# Side-chain recognition between a minibinder and an IrrE N-terminal-like domain

The surface covered by the binder lay on an IrrE N-terminal-like domain-containing protein from Gammaproteobacteria. It was built largely from loops, with contributions from helix and strand, and it mixed aliphatic and aromatic side chains with polar and charged ones.

Target sequence: MRVLEAYETSVGYSWTLTSRLADMLEKSKLIYGERDKSFTVLGIEFEENGPQVWYPFSSEYIAIQLSNHSKDDMICGCYELAHESVHLLSPLGKRGANVLEEGLATKFAIDYVHQEFNHIQNVSVKSYQLAHDLVCELLKLDEFAIKKLRVDEPVISEFTPNLLLKHYPTLDVAVANELCNTFDRNAT

Starting sequence of the 63-residue minibinder: MTEEEVKKMGREAAEELIKAKKEGKEEPKESPPLDRYYFSGKLTKEQREIMGKKFMEVVEELR

The predicted pose of the binder on its target:
């Protein structure tokens, strides 16, 4: 399966990663709000150290790097791409996303591959699973919480516990605090 | 592929990007030239650097 180039099938042309990203951005716009269009998305590549977002030129230019495994695995590619696409909403220009942003990215990716492929994704890294579970506590209160919070603070990784609790006073204070911490992949 | 061919690819990618931005168009759903060559893994490191430099040069020129 060619992930970067469309090919003919019996029912038309296959999806490309570019067309998948466009679909993901439209879906995330509806539930999480407008992406920061001051950042220009240049495209998608495969990188040994992927999946991640990358700034190949200056901080206003962003690309998505997917793992080399995703070259041959459409579901893996879409899972990774959907995760990274959430980082396009409010890019930081550097590393340092908070727990909320990483958990949201994980939830969006799980939901995307389930909806598109009927695939149940296992989250193998405990830090991402915990981040996912924490963000779900917020989203149980309001599935559009991110979009509403972003009216007051456009940058997800700049959310504070006070902002969360102001809008969602029934959210557990410990959850609000954890969501706003800087994400550490290696946290146990 | 020659250095001039790589520079031409960089220029064309930059022109396509700036044209799309000026027309208020969403990112294309098709694989644009930048995706096919720059991100394809088919260029050497040196060729990719040359293409990227030309791309940025033309973007700044046309901005």
């Amino acid at each position: 399966m060619r992930v970067l180039e469309a090919y003919e099938t019996s029912v038309g042309y296959s999806w490309t990663l570019t067309s998948r990203l466009a679909d993901m951005l439209e879906k995330s716009k509806l539930i999480y709000g407008e992406r920061d269009k001051s950042f220009t998305v240049l495209g998608i590549e495969f990188e040994e150290n992927g999946p991640q977002v990358w700034y190949p030129f200056s901080s206003e230019y962003i690309a998505i790097q997917l793992s080399n495994h995703s070259k041959d695995d459409m579901i893996c590619g879409c899972y990774e791409l959907a995760h990274e696409s959430v980082h396009l909403l409010s890019p930081l220009g550097k590393r340092g996303a908070n727990v909320l942003e990483e958990g949201l990215a994980t939830k969006f990716a799980i939901d995307y591959v389930h909806q598109e492929f009927n695939h149940i994704q296992n989250v193998s890294v405990k830090s991402y699973q915990l981040a996912h579970d924490l963000v779900c506590e917020l989203l149980k209160l309001d599935e559009f919480a991110i979009k509403k919070l972003r009216v007051d603070e456009p940058v997800i990784s700049e959310f504070t516990p006070n902002l969360l609790l102001k809008h969602y006073p029934t959210l557990d204070v410990a959850v609000a605090n954890e969501l706003c911490n800087t994400f550490d992949r290696n946290a146990t | 592929m020659t250095e001039e061919e790589v520079k031409k690819m960089g220029r064309e990618a930059a022109e396509e990007l700036i044209k799309a931005k000026k027309e208020g168009k969403e990112e294309p759903k098709e694989s644009p030239p930048l995706d096919r060559y720059y991100f394809s893994g088919k260029l050497t490191k040196e060729q990719r650097e040359i293409m990227g430099k030309k791309f940025m040069e033309v973007v700044e020129e046309l901005r």

At the outset, the binder's first helix met target Thr40. Its second helix lay against target Phe57, Ala63 and the stretch from Leu42 to Glu45, and its third against Phe57 and Tyr61. Salt bridges reached target Arg35, Glu45 and Glu60.

All structures and binding effects described here were computed rather than measured. Each candidate was made from, and compared with, the best design so far, called the template.

## E27L

The E27L candidate was predicted to bind less tightly than the template. Binder Glu27, in the loop after the first helix, had formed a salt bridge with target Arg35. Leucine could offer neither charge nor side-chain hydrogen bonds, which may have mattered, but the candidate could not be placed reliably enough to tell. Glu27 was kept.

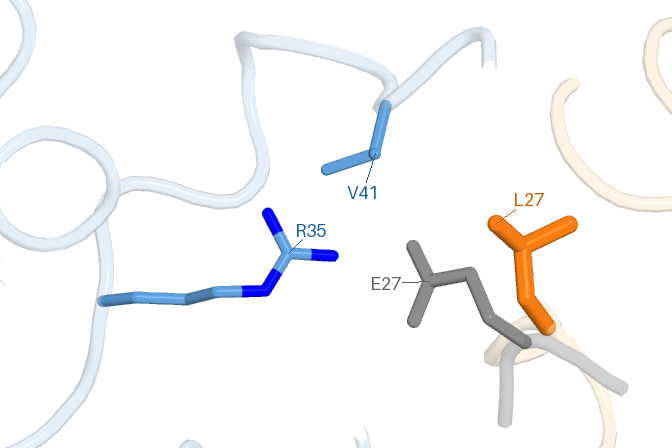
E27L beside target Arg35 and Val41, with the old side chain in gray, the new one in orange and target residues in blue. Here and below, any dashes link polar atoms that lie close in one sampled model; a bond that most other predictions lack is treated as absent in the text.

## R36H

With R36H, the binder was expected to engage the target less readily. Arg36, in the binder's second helix, had made no persistent contact with the target, and the histidine candidate had no dependable bound structure. The contacts therefore left the loss unexplained, and the template stood.

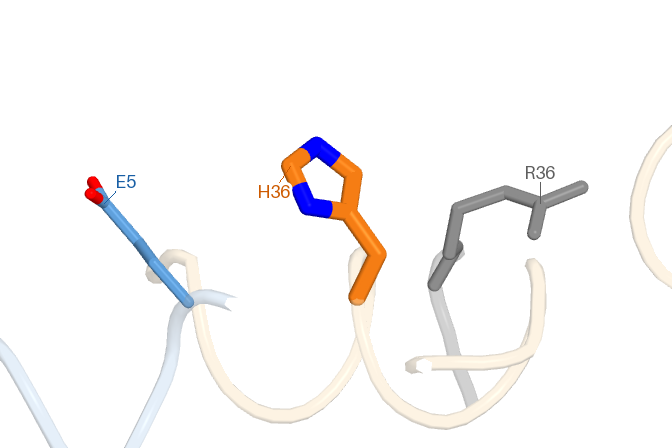
R36H, shown with target Glu5.

## K29Y

K29Y was predicted to be strongly affinity-enhancing. In the binder's loop, Lys29 had grazed target Thr18 and Ala22, whereas Tyr29 only brushed Thr40. The larger changes lay elsewhere. Binder Glu27 now rested on target Thr40 and hydrogen-bonded to the Val41 backbone, and binder Leu17 reached target Tyr61, while binder Asp35 lost its hydrogen bond to target Thr18.

The tyrosine thus seemed to act indirectly, perhaps by altering how the loop was seated. This candidate became the template.

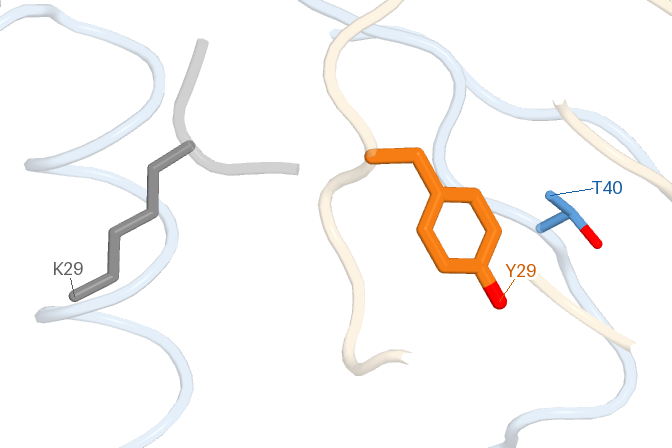
K29Y near target Thr40, with the old binder laid onto the new pose.

## E27R/P28I/R63A

The computed result for E27R/P28I/R63A was a large loss of binding. In the template, binder Glu27 and the terminal Arg63 had paired with target Arg35 and Glu60, respectively, and binder Pro28 had lain against the target helix at Thr18, Leu21 and Ala22.

No credible complex emerged. The mutations put a positive charge where an acid had faced arginine, removed a proline's restraint on the loop and deleted the terminal charge pair. Any of these could have contributed, and none was retained.

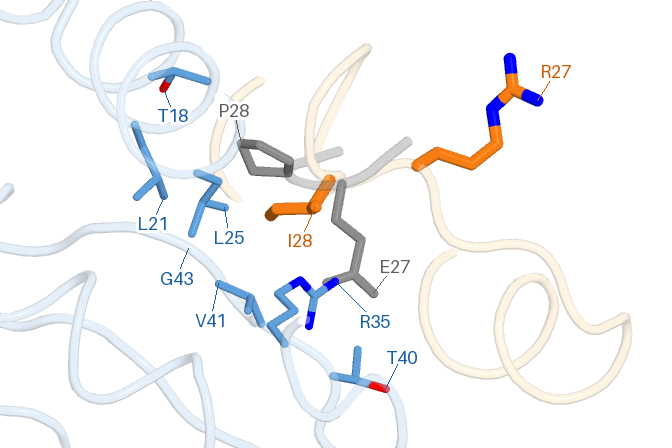
P28I and E27R among target Thr18, Leu21, Leu25, Arg35, Thr40, Val41 and Gly43.

## L34Y

The L34Y candidate was modelled as binding far less tightly than the template. Leu34, in the binder's second helix, had nestled against target Leu42 and Phe57, and with tyrosine the binder's placement became uncertain. One plausible reading was that this nonpolar patch accommodated the hydroxyl group poorly, since burying one without a hydrogen-bond partner is costly. Leucine stayed.

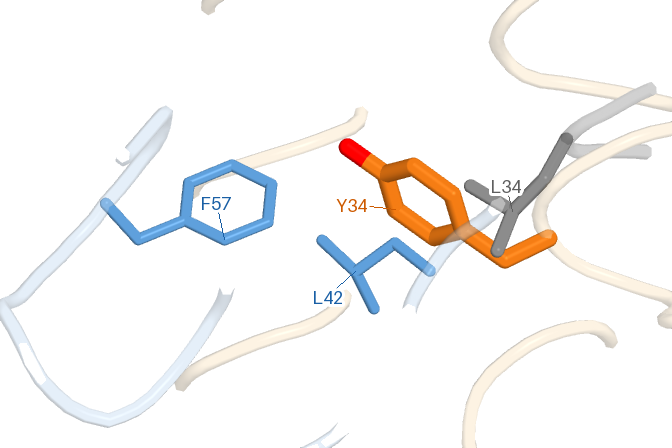
L34Y beside target Leu42 and Phe57.

## F39M

Carrying F39M, the binder was expected to bind much less readily. Phe39, in its second helix, had spanned target Leu42, Gly43, Ile44, Glu45 and Ala63. A flat, rigid ring can cover the backbone exposed around a glycine, and flexible methionine was probably a poor substitute despite being hydrophobic. The candidate gave no trustworthy pose and was set aside.

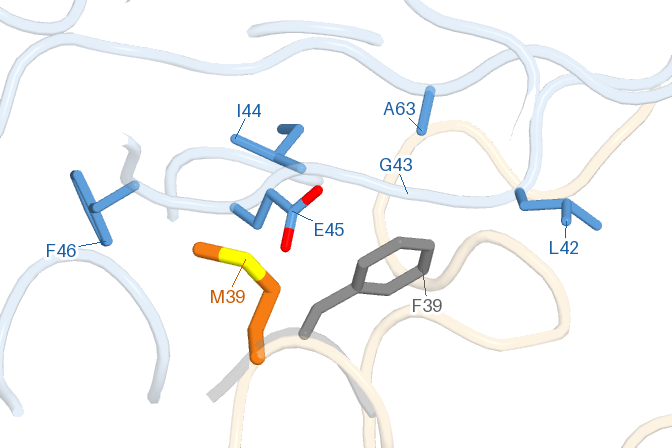
F39M laid onto the earlier design's pose, with target Leu42 through Phe46 and Ala63.

## V59L

V59L was computed to be affinity-lowering. Val59, in the binder's third helix, had only skimmed target Tyr61, and the longer leucine made fuller contact. However, binder Phe55 lost its own contact with Tyr61 and gained one with target Leu42. The added bulk may have displaced a useful aromatic pairing, and Val59 was retained.

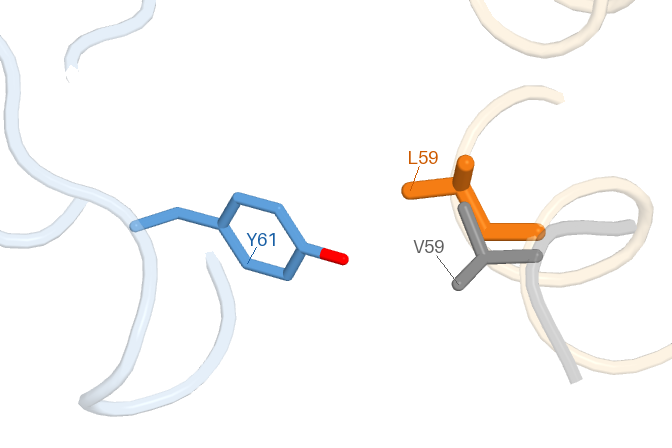
V59L beside target Tyr61.

## G52L

The prediction for G52L was a large loss of binding. Gly52, in the binder's third helix, had scarcely reached target Phe57, whereas leucine pressed against the ring. At the same time, binder Tyr38, Leu17 and Lys21 lost their packing on target Phe57, Tyr61 and Thr40, respectively. Binder Phe55 gained target Leu42, and the Glu60 residues of the two chains drew close.

Glycine's lack of a side chain had probably left room for the helices to settle around target Phe57. The template was unchanged.

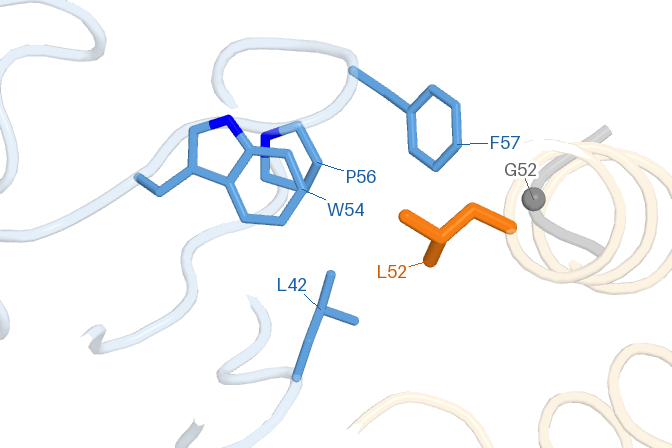
G52L with target Leu42, Trp54, Pro56 and Phe57.

## E30P/L34F/M56V

The E30P/L34F/M56V candidate was predicted to bind more tightly than the template. Binder loop position 30 made no lasting contact as either glutamate or proline. Phe34 kept leucine's target partners, Leu42 and Phe57, while Val56 in the third helix kept methionine's contact with Phe57 but not with Tyr61. Elsewhere, binder Phe55 gained target Leu42, binder Leu17 and Glu27 ceased packing on target Tyr61 and Thr40, and the two Glu60 residues approached each other.

Proline may have stiffened the loop, or phenylalanine filled the nonpolar patch better, but the credit could not be divided. Acceptance of a ring at position 34 did suggest that tyrosine's difficulty had been its hydroxyl. All three mutations entered the template.

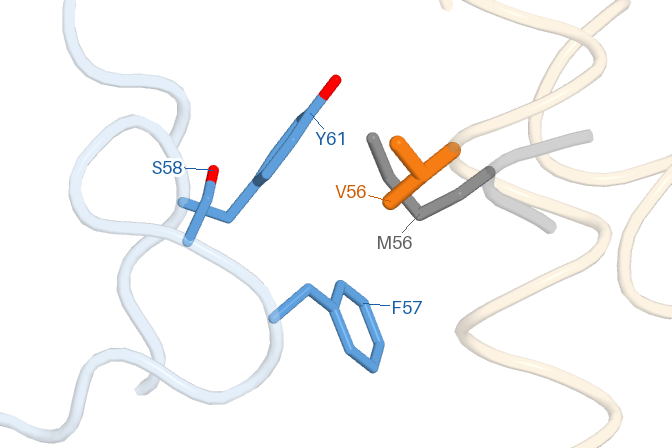
M56V beside target Phe57, Ser58 and Tyr61.

## S31K

With S31K, the binder was expected to bind more readily. Ser31 in its loop had had no regular partner, whereas Lys31 hydrogen-bonded to the backbone of target Val41 and lay along Leu42. Lysine appeared to suit the site because its methylene chain could cover a hydrophobic residue while its amino group reached a carbonyl.

Binder Glu27 and Pro28 also gained packing on target Val41 and Leu25, respectively, although Glu27 gave up its salt bridge to target Arg35. The mutation was carried forward.

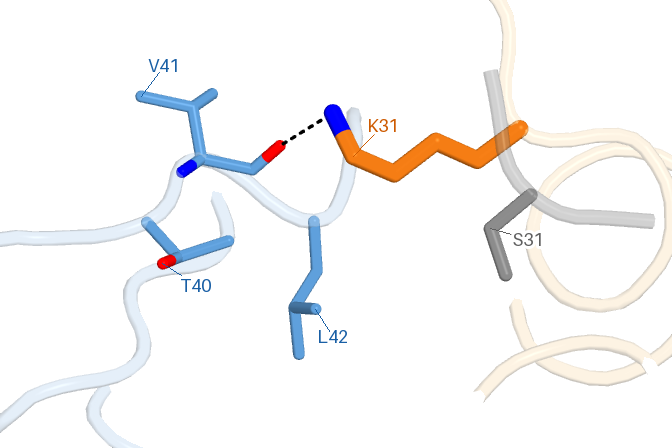
S31K with target Thr40, Val41 and Leu42.

## E27M

E27M was predicted to be strongly affinity-lowering. Binder Glu27 had leaned on target Arg35 and Val41, which methionine touched only lightly. Binder Pro28 also lost target Leu21, and Lys31 lost both its hydrogen bond and its packing.

Because this template already lacked the Arg35 salt bridge, that charge pair could not explain the preference for glutamate. More likely, Glu27 helped to position the whole loop, an inference consistent with the leucine and arginine candidates too. It remained in place.

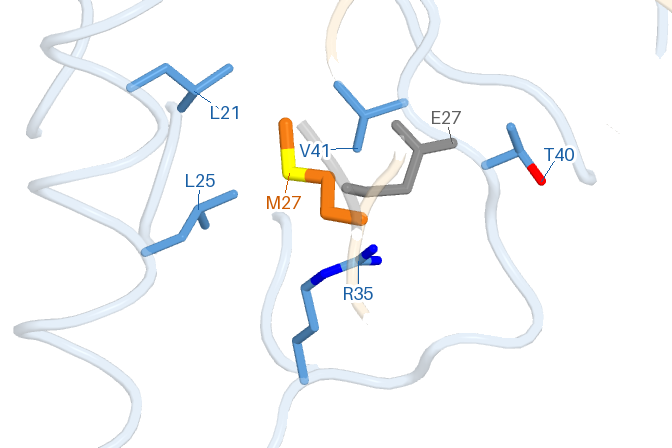
E27M among target Leu21, Leu25, Arg35, Thr40 and Val41.

## R36K/F39I/G52L

For R36K/F39I/G52L, the computed outcome was a large loss of binding. In the binder's helices, Arg36 had lacked a steady partner, Phe39 had covered target Leu42 through Glu45 and Ala63, and Gly52 had just grazed target Phe57. The new complex could not be modelled with confidence. G52L had been unfavorable alone, as had an earlier replacement of the Phe39 ring, so both were suspects, while the effect of R36K remained unknown. None was adopted.

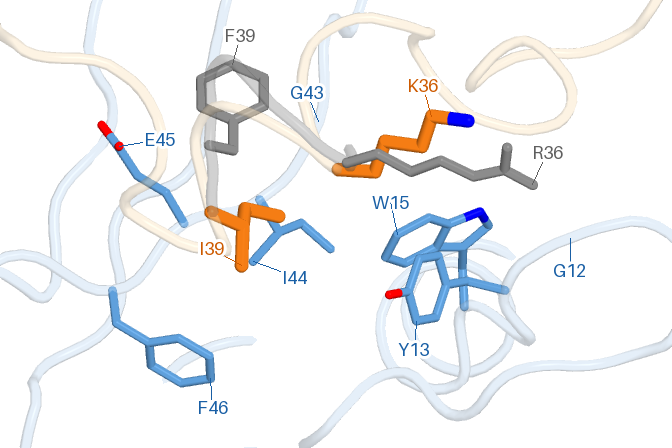
F39I and R36K laid onto the earlier design's pose, with target Gly12, Tyr13, Trp15 and Gly43 through Phe46.

## D35K

The D35K candidate was predicted to bind far less tightly than the template. Asp35, in the binder's second helix, had made glancing contact with target Leu42 and Gly43. Lysine instead hydrogen-bonded to the backbone of target Leu4, outside the usual site. Its length or reversed charge may have been unsuitable, but the contacts did not account for so large a loss. Aspartate was kept.

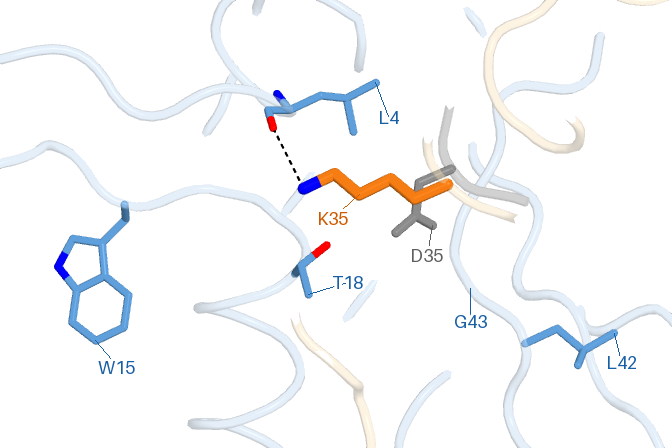
D35K with target Leu4, Trp15, Thr18, Leu42 and Gly43.

## F34E

Bearing F34E, the binder was expected to bind much less readily. Its Phe34 had covered target Leu42 and Phe57, and no reliable arrangement was found for the glutamate candidate. As with tyrosine, the likely cost was a polar group against a nonpolar patch, here compounded by a full charge and loss of the ring. The mutation was discarded.

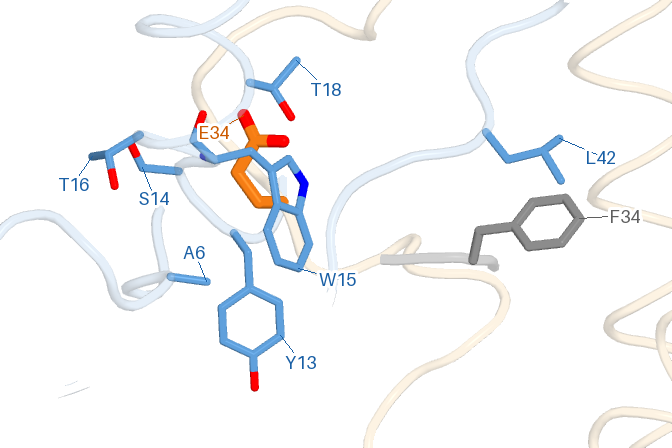
F34E laid onto the earlier design's pose, with target Ala6, Tyr13 through Thr16, Thr18 and Leu42.

## P28W/K31L/F34V

P28W/K31L/F34V was computed to lower affinity sharply. Binder Pro28 had fitted against target Leu21, Ala22 and Leu25, but tryptophan lay on Val41 instead. Binder Leu31 met target Thr18 in place of lysine's contacts with Val41 and Leu42. The smaller Val34 kept target Leu42 but lost Phe57, and binder Tyr38 lost target Trp54. The loop appeared to have shifted as the helical packing thinned, although no single mutation could be blamed. The template was retained.

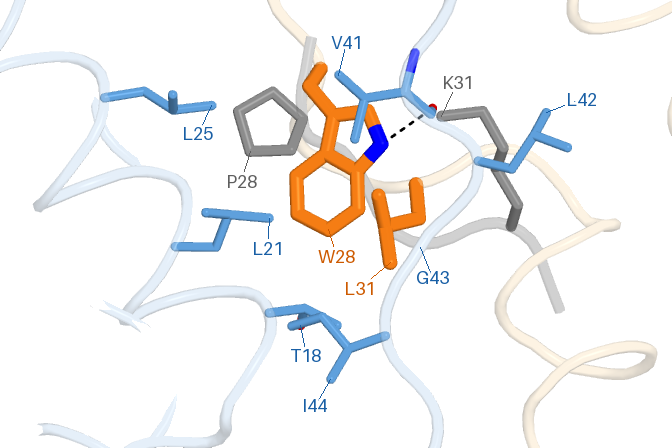
P28W and K31L with target Thr18, Leu21, Leu25 and Val41 through Ile44.

## K29Y/E30P/S31K/L34F/M56V

The best design carried these five mutations. It was predicted to bind far better than the starting binder, and its interface was modelled with confidence.

Final sequence: MTEEEVKKMGREAAEELIKAKKEGKEEPYPKPPFDRYYFSGKLTKEQREIMGKKFVEVVEELR

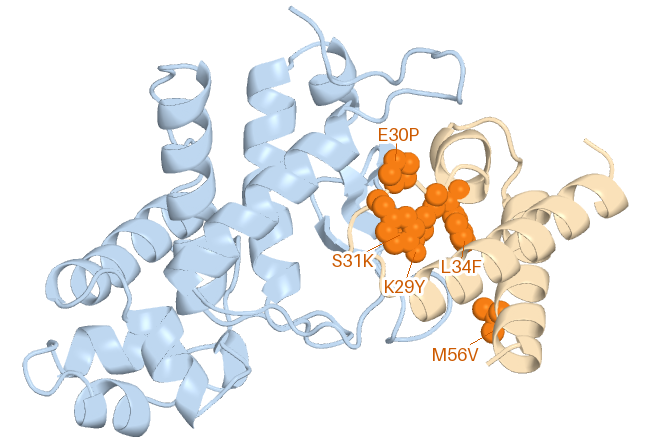
The whole final complex, with the target in pale blue, the binder in pale orange and side chains that differ from the start as orange spheres.

## What the target asked of a binder

The predictions favored a hydrophobic, largely aromatic center. Binder Phe39 lay over target Leu42 through Glu45, Phe34 and Phe55 shared target Leu42 and Phe57, and Tyr38 met target Trp54 and Phe57. Around them, binder Leu17 and Lys21 held target Thr40, while Glu26, Arg48 and Arg63 paired with target Lys37, Glu45 and Glu60, although none of these flanking residues was tested alone.

In the binder's loop, the favored arrangement had glutamate at 27, proline at 28 against the target helix, tyrosine at 29 and lysine at 31 reaching the target backbone. Pro30, Phe34 and Val56 earned their predicted gain only as a group.

The predictions disfavored hydrophobic replacements at binder position 27, polar groups at 34, lysine at 35, histidine at 36, loss of the ring at 39 and extra bulk at 52 or 59. A new contact was no assurance of a predicted gain, and had to be weighed against what neighboring residues gave up.